# Fitting a nanobody to the helical face of ribosomal protein bS20

How do you bind a helical surface where small hydrophobic side chains sit among lysines and arginines? A binder has to cover the nonpolar patches without burying charges that have no partner. That is the problem posed by this site, with its adjoining loop, on small ribosomal subunit protein bS20 from Myxococcia.

Target: MANHKSALKRNRQNIKRREANRVLRSGMRTQLKKAREEIQKGGADWKEGEVKAAVRSLAAMAQKGILKRTTASRRISRLMKAANAS

Starting nanobody: QVQLQESGGGLVQPGGSLRLSCAASGSISNIYAVGWYRQAPGKQREPVAISLMETIEVYAEPVKGRFTISRDNAQNKVYLQMNSLKPEDTAVYYCWLLGKITMRDSWGQGTQVTVSS

All structures and effects here are computed, and none has been measured. Numbering is sequential along each chain, with no antibody scheme. Swaps are always in the binder, and each candidate is built on and compared with the running best, initially the starting nanobody.

## 1. Y32K+Y59W

Tyrosines in CDR1 and CDR2 become lysine and tryptophan. Their original contacts are unknown, because the starting nanobody has no reliable placement on the target. Predicted binding is reduced. The candidate cannot be placed reliably either, so contacts offer no explanation.

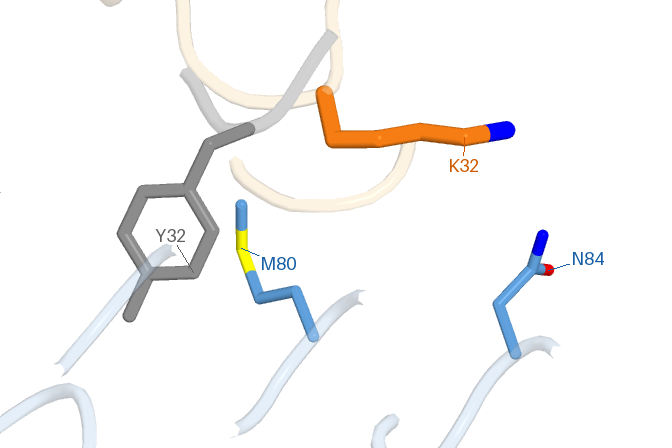
Y32K near target M80 and N84, with the old binder laid onto the new pose, the old side chain gray, the new one orange and target residues blue. Here and below, any dashes link polar atoms that lie close in one sampled model; the description keeps to bonds found in a majority of the models.

## 2. I50K+Y59L

Within CDR2, an isoleucine gives way to a positive charge and a tyrosine to leucine. The pair is computed to be unfavorable, and the pose remains uncertain.

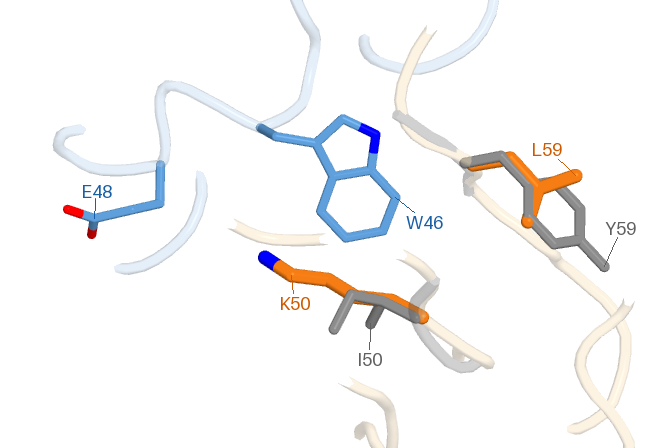
I50K+Y59L with target W46 and E48, the old binder overlaid on the new pose.

## 3. L52P+T55Y+Y59I

CDR2 receives a proline, gains a ring at 55 and loses one at 59. Predicted binding falls. Proline may strain the backbone, but there is no dependable pose in which to check that.

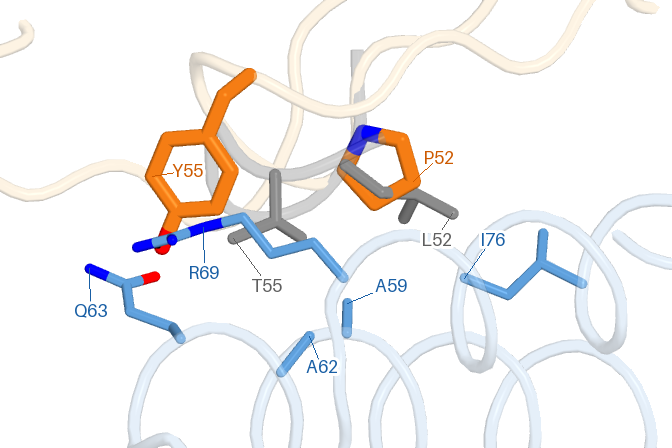
L52P+T55Y with target A59, A62, Q63, R69 and I76, the old binder overlaid on the new pose.

## 4. Y32L+W96R+L98F

Leucine replaces the CDR1 tyrosine, while CDR3 takes arginine and phenylalanine. The combination is computed to be unfavorable, with no settled interface to interpret.

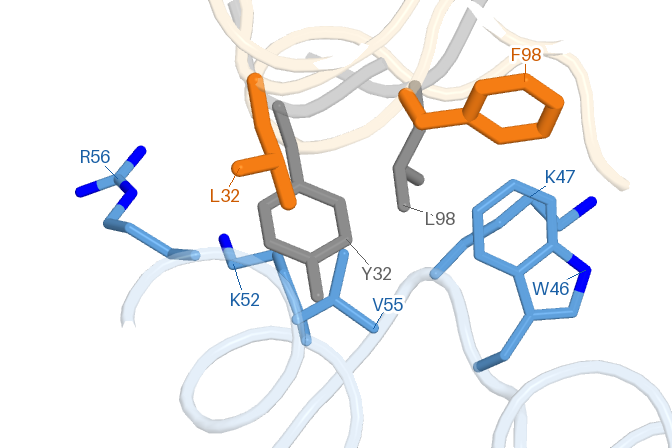
Y32L+L98F with target W46, K47, K52, V55 and R56, the old binder overlaid on the new pose.

## 5. Y32G+Y59D+D105A

Two rings go, and a negative charge appears in CDR2 as another leaves CDR3. This reduces predicted binding and leaves the placement unresolved.

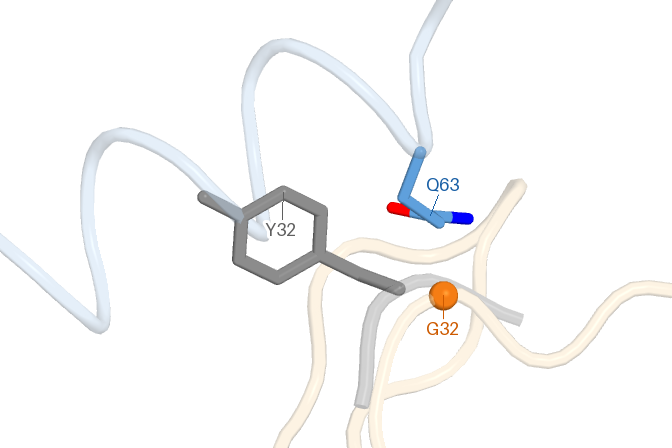
Y32G with target Q63, the old binder overlaid on the new pose.

## 6. I56W+E57L+D105Q

This candidate enlarges a CDR2 side chain and removes acids from CDR2 and CDR3. Predicted binding is reduced, and again no trustworthy pose emerges.

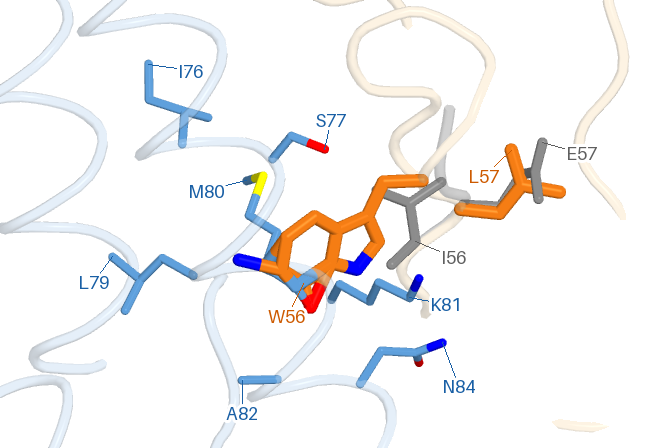
I56W+E57L with target I76, S77, M80 and N84, the old binder overlaid on the new pose.

## 7. Y32W+L52R+T55A

CDR1 gets a larger ring, while CDR2 gains an arginine and loses a hydroxyl. The set is computed to be unfavorable. Its orientation is too uncertain to suggest why.

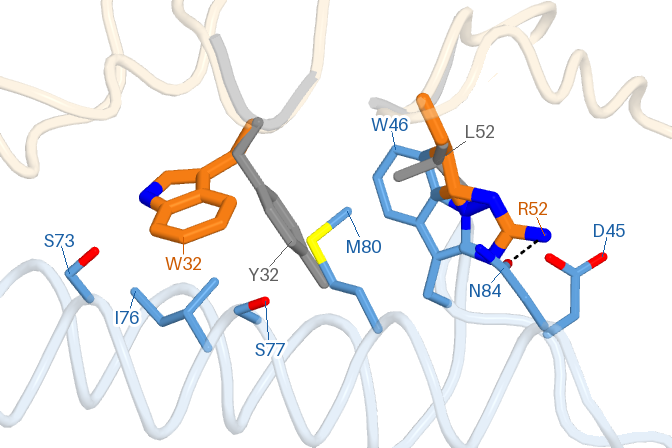
Y32W+L52R with target W46, S73, I76 and M80, the old binder overlaid on the new pose.

## 8. M103D

A CDR3 methionine with no assignable contacts becomes aspartate. Predicted binding improves, and this becomes the running best.

The nanobody now has a well-defined pose, in which D103 forms a salt bridge with target K52. As the only swap, M103D earns the credit. Pairing opposite charges probably helps select one orientation on the target.

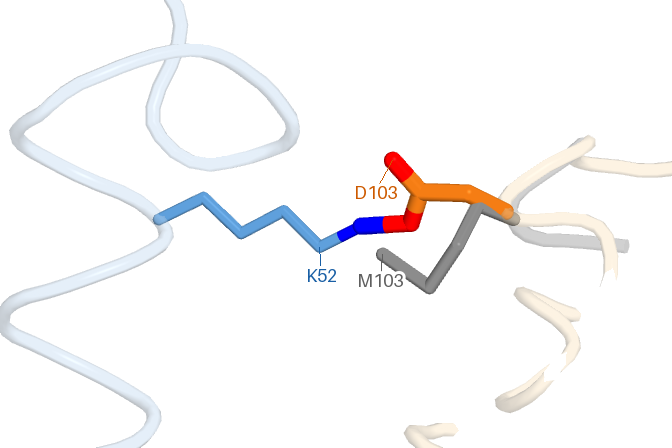
M103D with target K52, the old binder overlaid on the new pose.

## 9. I56W

In the running best, CDR2's I56 nestles against target A59, A62, A72 and S73. Swapping it for tryptophan sharply reduces predicted binding, and the defined pose is lost. Those small target residues likely form a shallow recess that accepts isoleucine but fits an indole poorly.

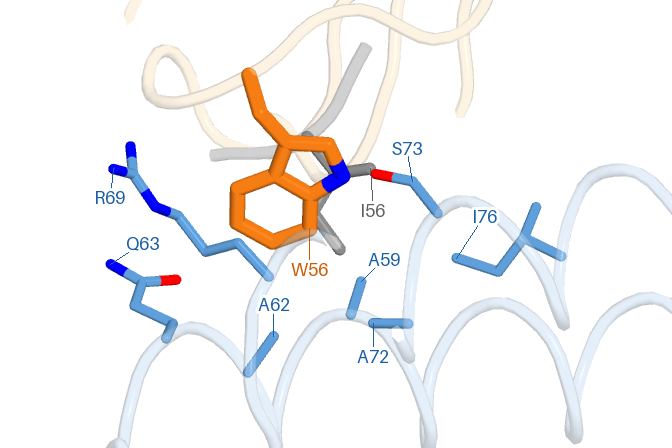
I56W with target A59, A62, Q63, R69, A72, S73 and I76.

## 10. Y32W

Tryptophan replaces Y32, which lies against target K52 and R56 and hydrogen-bonds to their backbones. Predicted binding is essentially unchanged, so the swap is not kept.

W32 loses those hydrogen bonds but spreads over target W46, K52, V55 and R56. Elsewhere, binder I56 trades target A72 for R69, and binder I50 leaves target W46. Broader packing may roughly offset the losses.

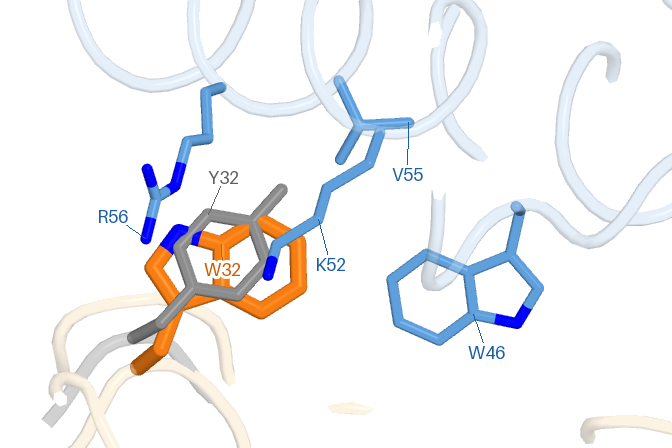
Y32W with target W46, K52, V55 and R56.

## 11. Y32F+M53F+I56F

Phenylalanine replaces three residues: Y32 on target K52 and R56, M53 on target A59, and I56 in its recess. The result is computed to be unfavorable, with no reliable pose. A ring at 56 is a plausible cause given candidate 9, though the swaps are not separated here.

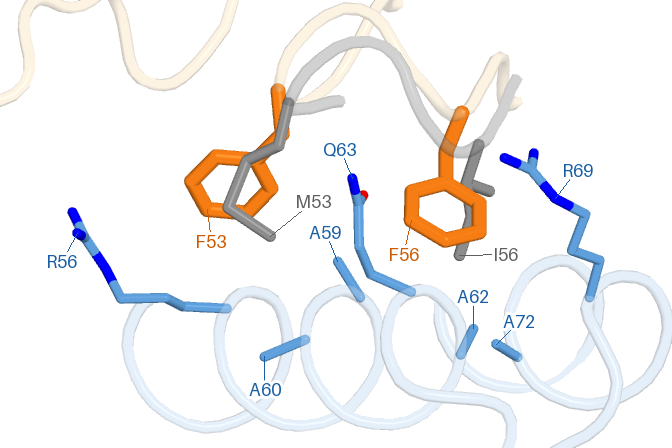
M53F+I56F with target R56, A59, A60, A62, Q63, R69 and A72.

## 12. Y32F+T55K+I56S

Y32 loses its hydroxyl and I56 shrinks to serine. Lysine replaces T55, which touches target Q63 and makes a backbone hydrogen bond to target R69. Predicted binding is greatly reduced, and the placement becomes uncertain. Serine may underfill the recess, while lysine could be repelled by target R69.

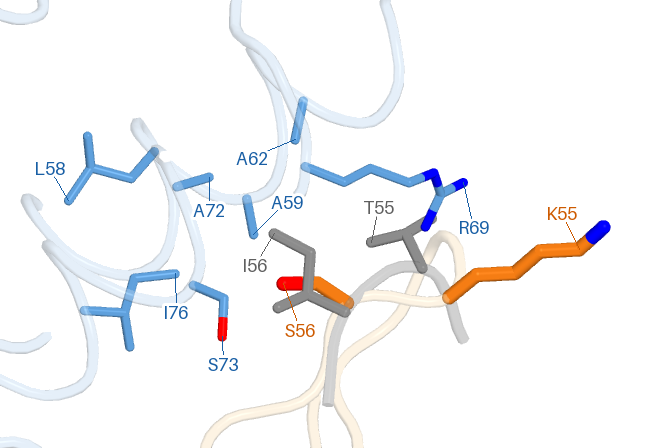
T55K+I56S with target A59, A62, R69, A72 and S73, the candidate overlaid on the earlier pose.

## 13. T55Q+V58K

T55, beside target Q63, lengthens to glutamine, and V58, resting on target I76 and S77, becomes lysine. This CDR2 pair is computed to be strongly unfavorable, and no clear pose survives. Putting a charge against target I76 is probably costly, although glutamine may contribute too.

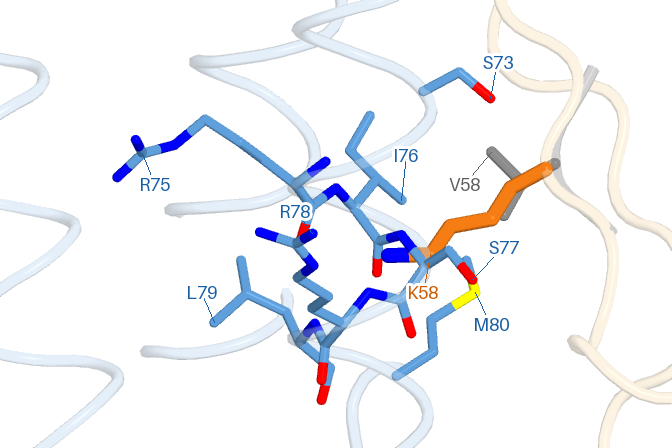
V58K with target S73, R75, I76, S77 and M80, the candidate overlaid on the earlier pose.

## 14. L52I+L98Q

CDR2's L52, which contacts target V55 and I76, becomes its isomer. CDR3's L98, lying against target K52, becomes glutamine. Predicted binding is greatly improved, and both swaps join the running best.

Q98 hydrogen-bonds to target K52 and the backbone of target K47, while I52 touches only target V55. Binder Y32 gains target W46, and binder M53 gains target R56 and A60. Two hydrogen bonds involving backbone disappear, from binder Y32 to target K52 and from binder Y59 to target S77. An amide likely suits the polar edge of the target loop better than leucine does, but neither swap is tested alone.

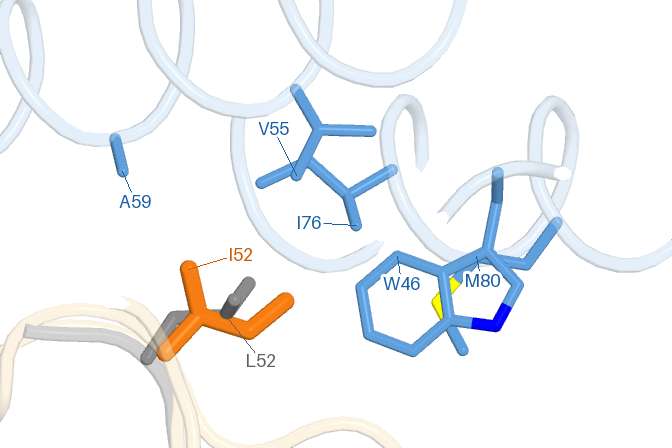
L52I with target W46, V55, A59, I76 and M80.

## 15. Y32F+M53L+I101R

Y32, now covering target W46, K52, V55 and R56, becomes phenylalanine. M53, on target R56, A59 and A60, becomes leucine, and CDR3's I101, with no persistent contact, becomes arginine. The trio is computed to be favorable and is carried forward.

F32 keeps the same partners, suggesting that the hydroxyl is dispensable. L53 leaves target R56 but retains both alanines and a backbone hydrogen bond to target Q63. Binder I52 now reaches target A59 and I76, and binder T102 adds a backbone hydrogen bond to target K52. Slightly closer seating may explain the gain. R101 finds no stable partner, so its role is unclear.

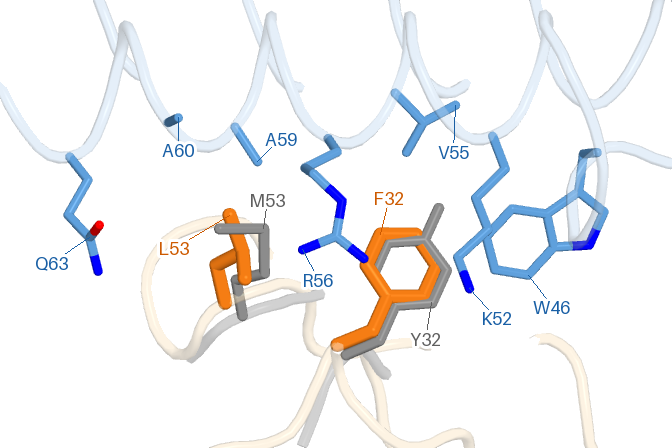
Y32F+M53L with target W46, K52, V55, R56, A59, A60 and Q63.

## 16. I52L+Q98L

Leucine returns in place of I52, on target V55, A59 and I76, and of Q98, hydrogen-bonded to target K47 and K52. Predicted binding drops steeply.

L98 still touches both lysines, but its side chain cannot hydrogen-bond. L52 exchanges target A59 for M80, and binder F32, P47 and L53 lose target W46, M80 and A60, respectively. This mirrors candidate 14, suggesting that the isoleucine and glutamine together help seat the wider interface.

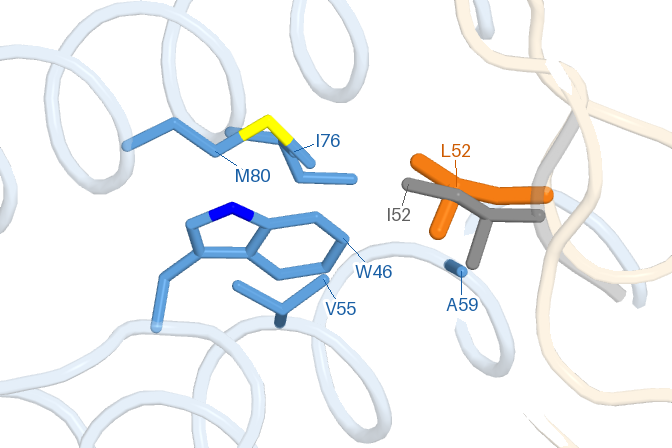
I52L with target W46, V55, A59, I76 and M80.

## 17. F32L+T55N+G99S

Leucine replaces the F32 ring spanning target W46, K52, V55 and R56. Asparagine replaces T55, which contacts target A62, Q63 and R69 and hydrogen-bonds to that glutamine. CDR3's G99, just grazing target K52, becomes serine. Together they are computed to be highly unfavorable.

L32 retains only target K52 and R56. N55 touches target Q63 and hydrogen-bonds to the backbone of target A59, while S99 has no lasting contact. Binder Q98 loses its hydrogen bond to target K52, and binder P47 and I52 lose target M80 and A59, respectively. Thinner packing and the lost bond probably both matter.

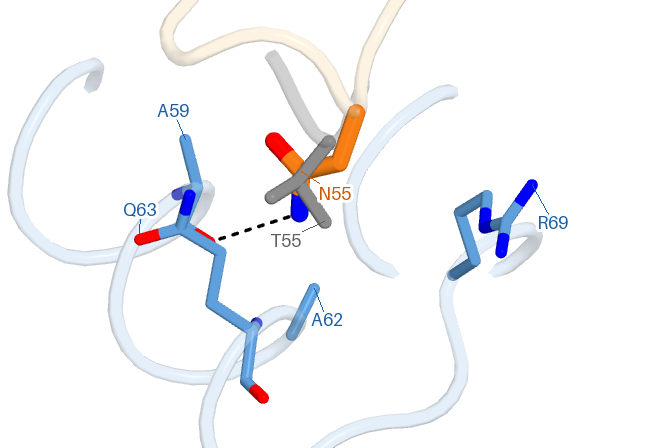
T55N with target A59, A62, Q63 and R69.

## What this target wants

Candidate 15 is the best overall. It carries Y32F+L52I+M53L+L98Q+I101R+M103D, with a confidently modelled interface and greatly improved predicted binding over the start.

Final nanobody: QVQLQESGGGLVQPGGSLRLSCAASGSISNIFAVGWYRQAPGKQREPVAISILETIEVYAEPVKGRFTISRDNAQNKVYLQMNSLKPEDTAVYYCWLQGKRTDRDSWGQGTQVTVSS

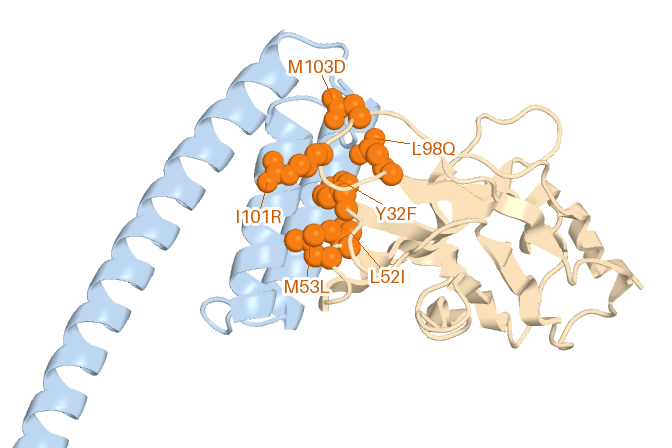
The final complex, with the target pale blue, the binder pale orange and side chains that differ from the start as orange spheres.

The predictions favor polar partners around target K52: an acid at binder 103 and an amide at 98, the latter tested only alongside isoleucine at 52. They also favor an aromatic ring at binder 32, spanning target W46, K52, V55 and R56. Binder Y37 and W96 make further contacts with target W46.

Along the helices, the predictions favor compact CDR2 side chains. Binder I52, L53, I56 and V58 cover the nonpolar surface around target V55, A59 and I76, while binder T55 hydrogen-bonds to target Q63.

The clearest thing to avoid is tryptophan at binder 56, which reduces predicted binding on its own. Phenylalanine or serine there, lysine at 55 or 58, leucine at 32 and the leucine pair at 52 and 98 are also computed to be unfavorable, though only as parts of combined swaps.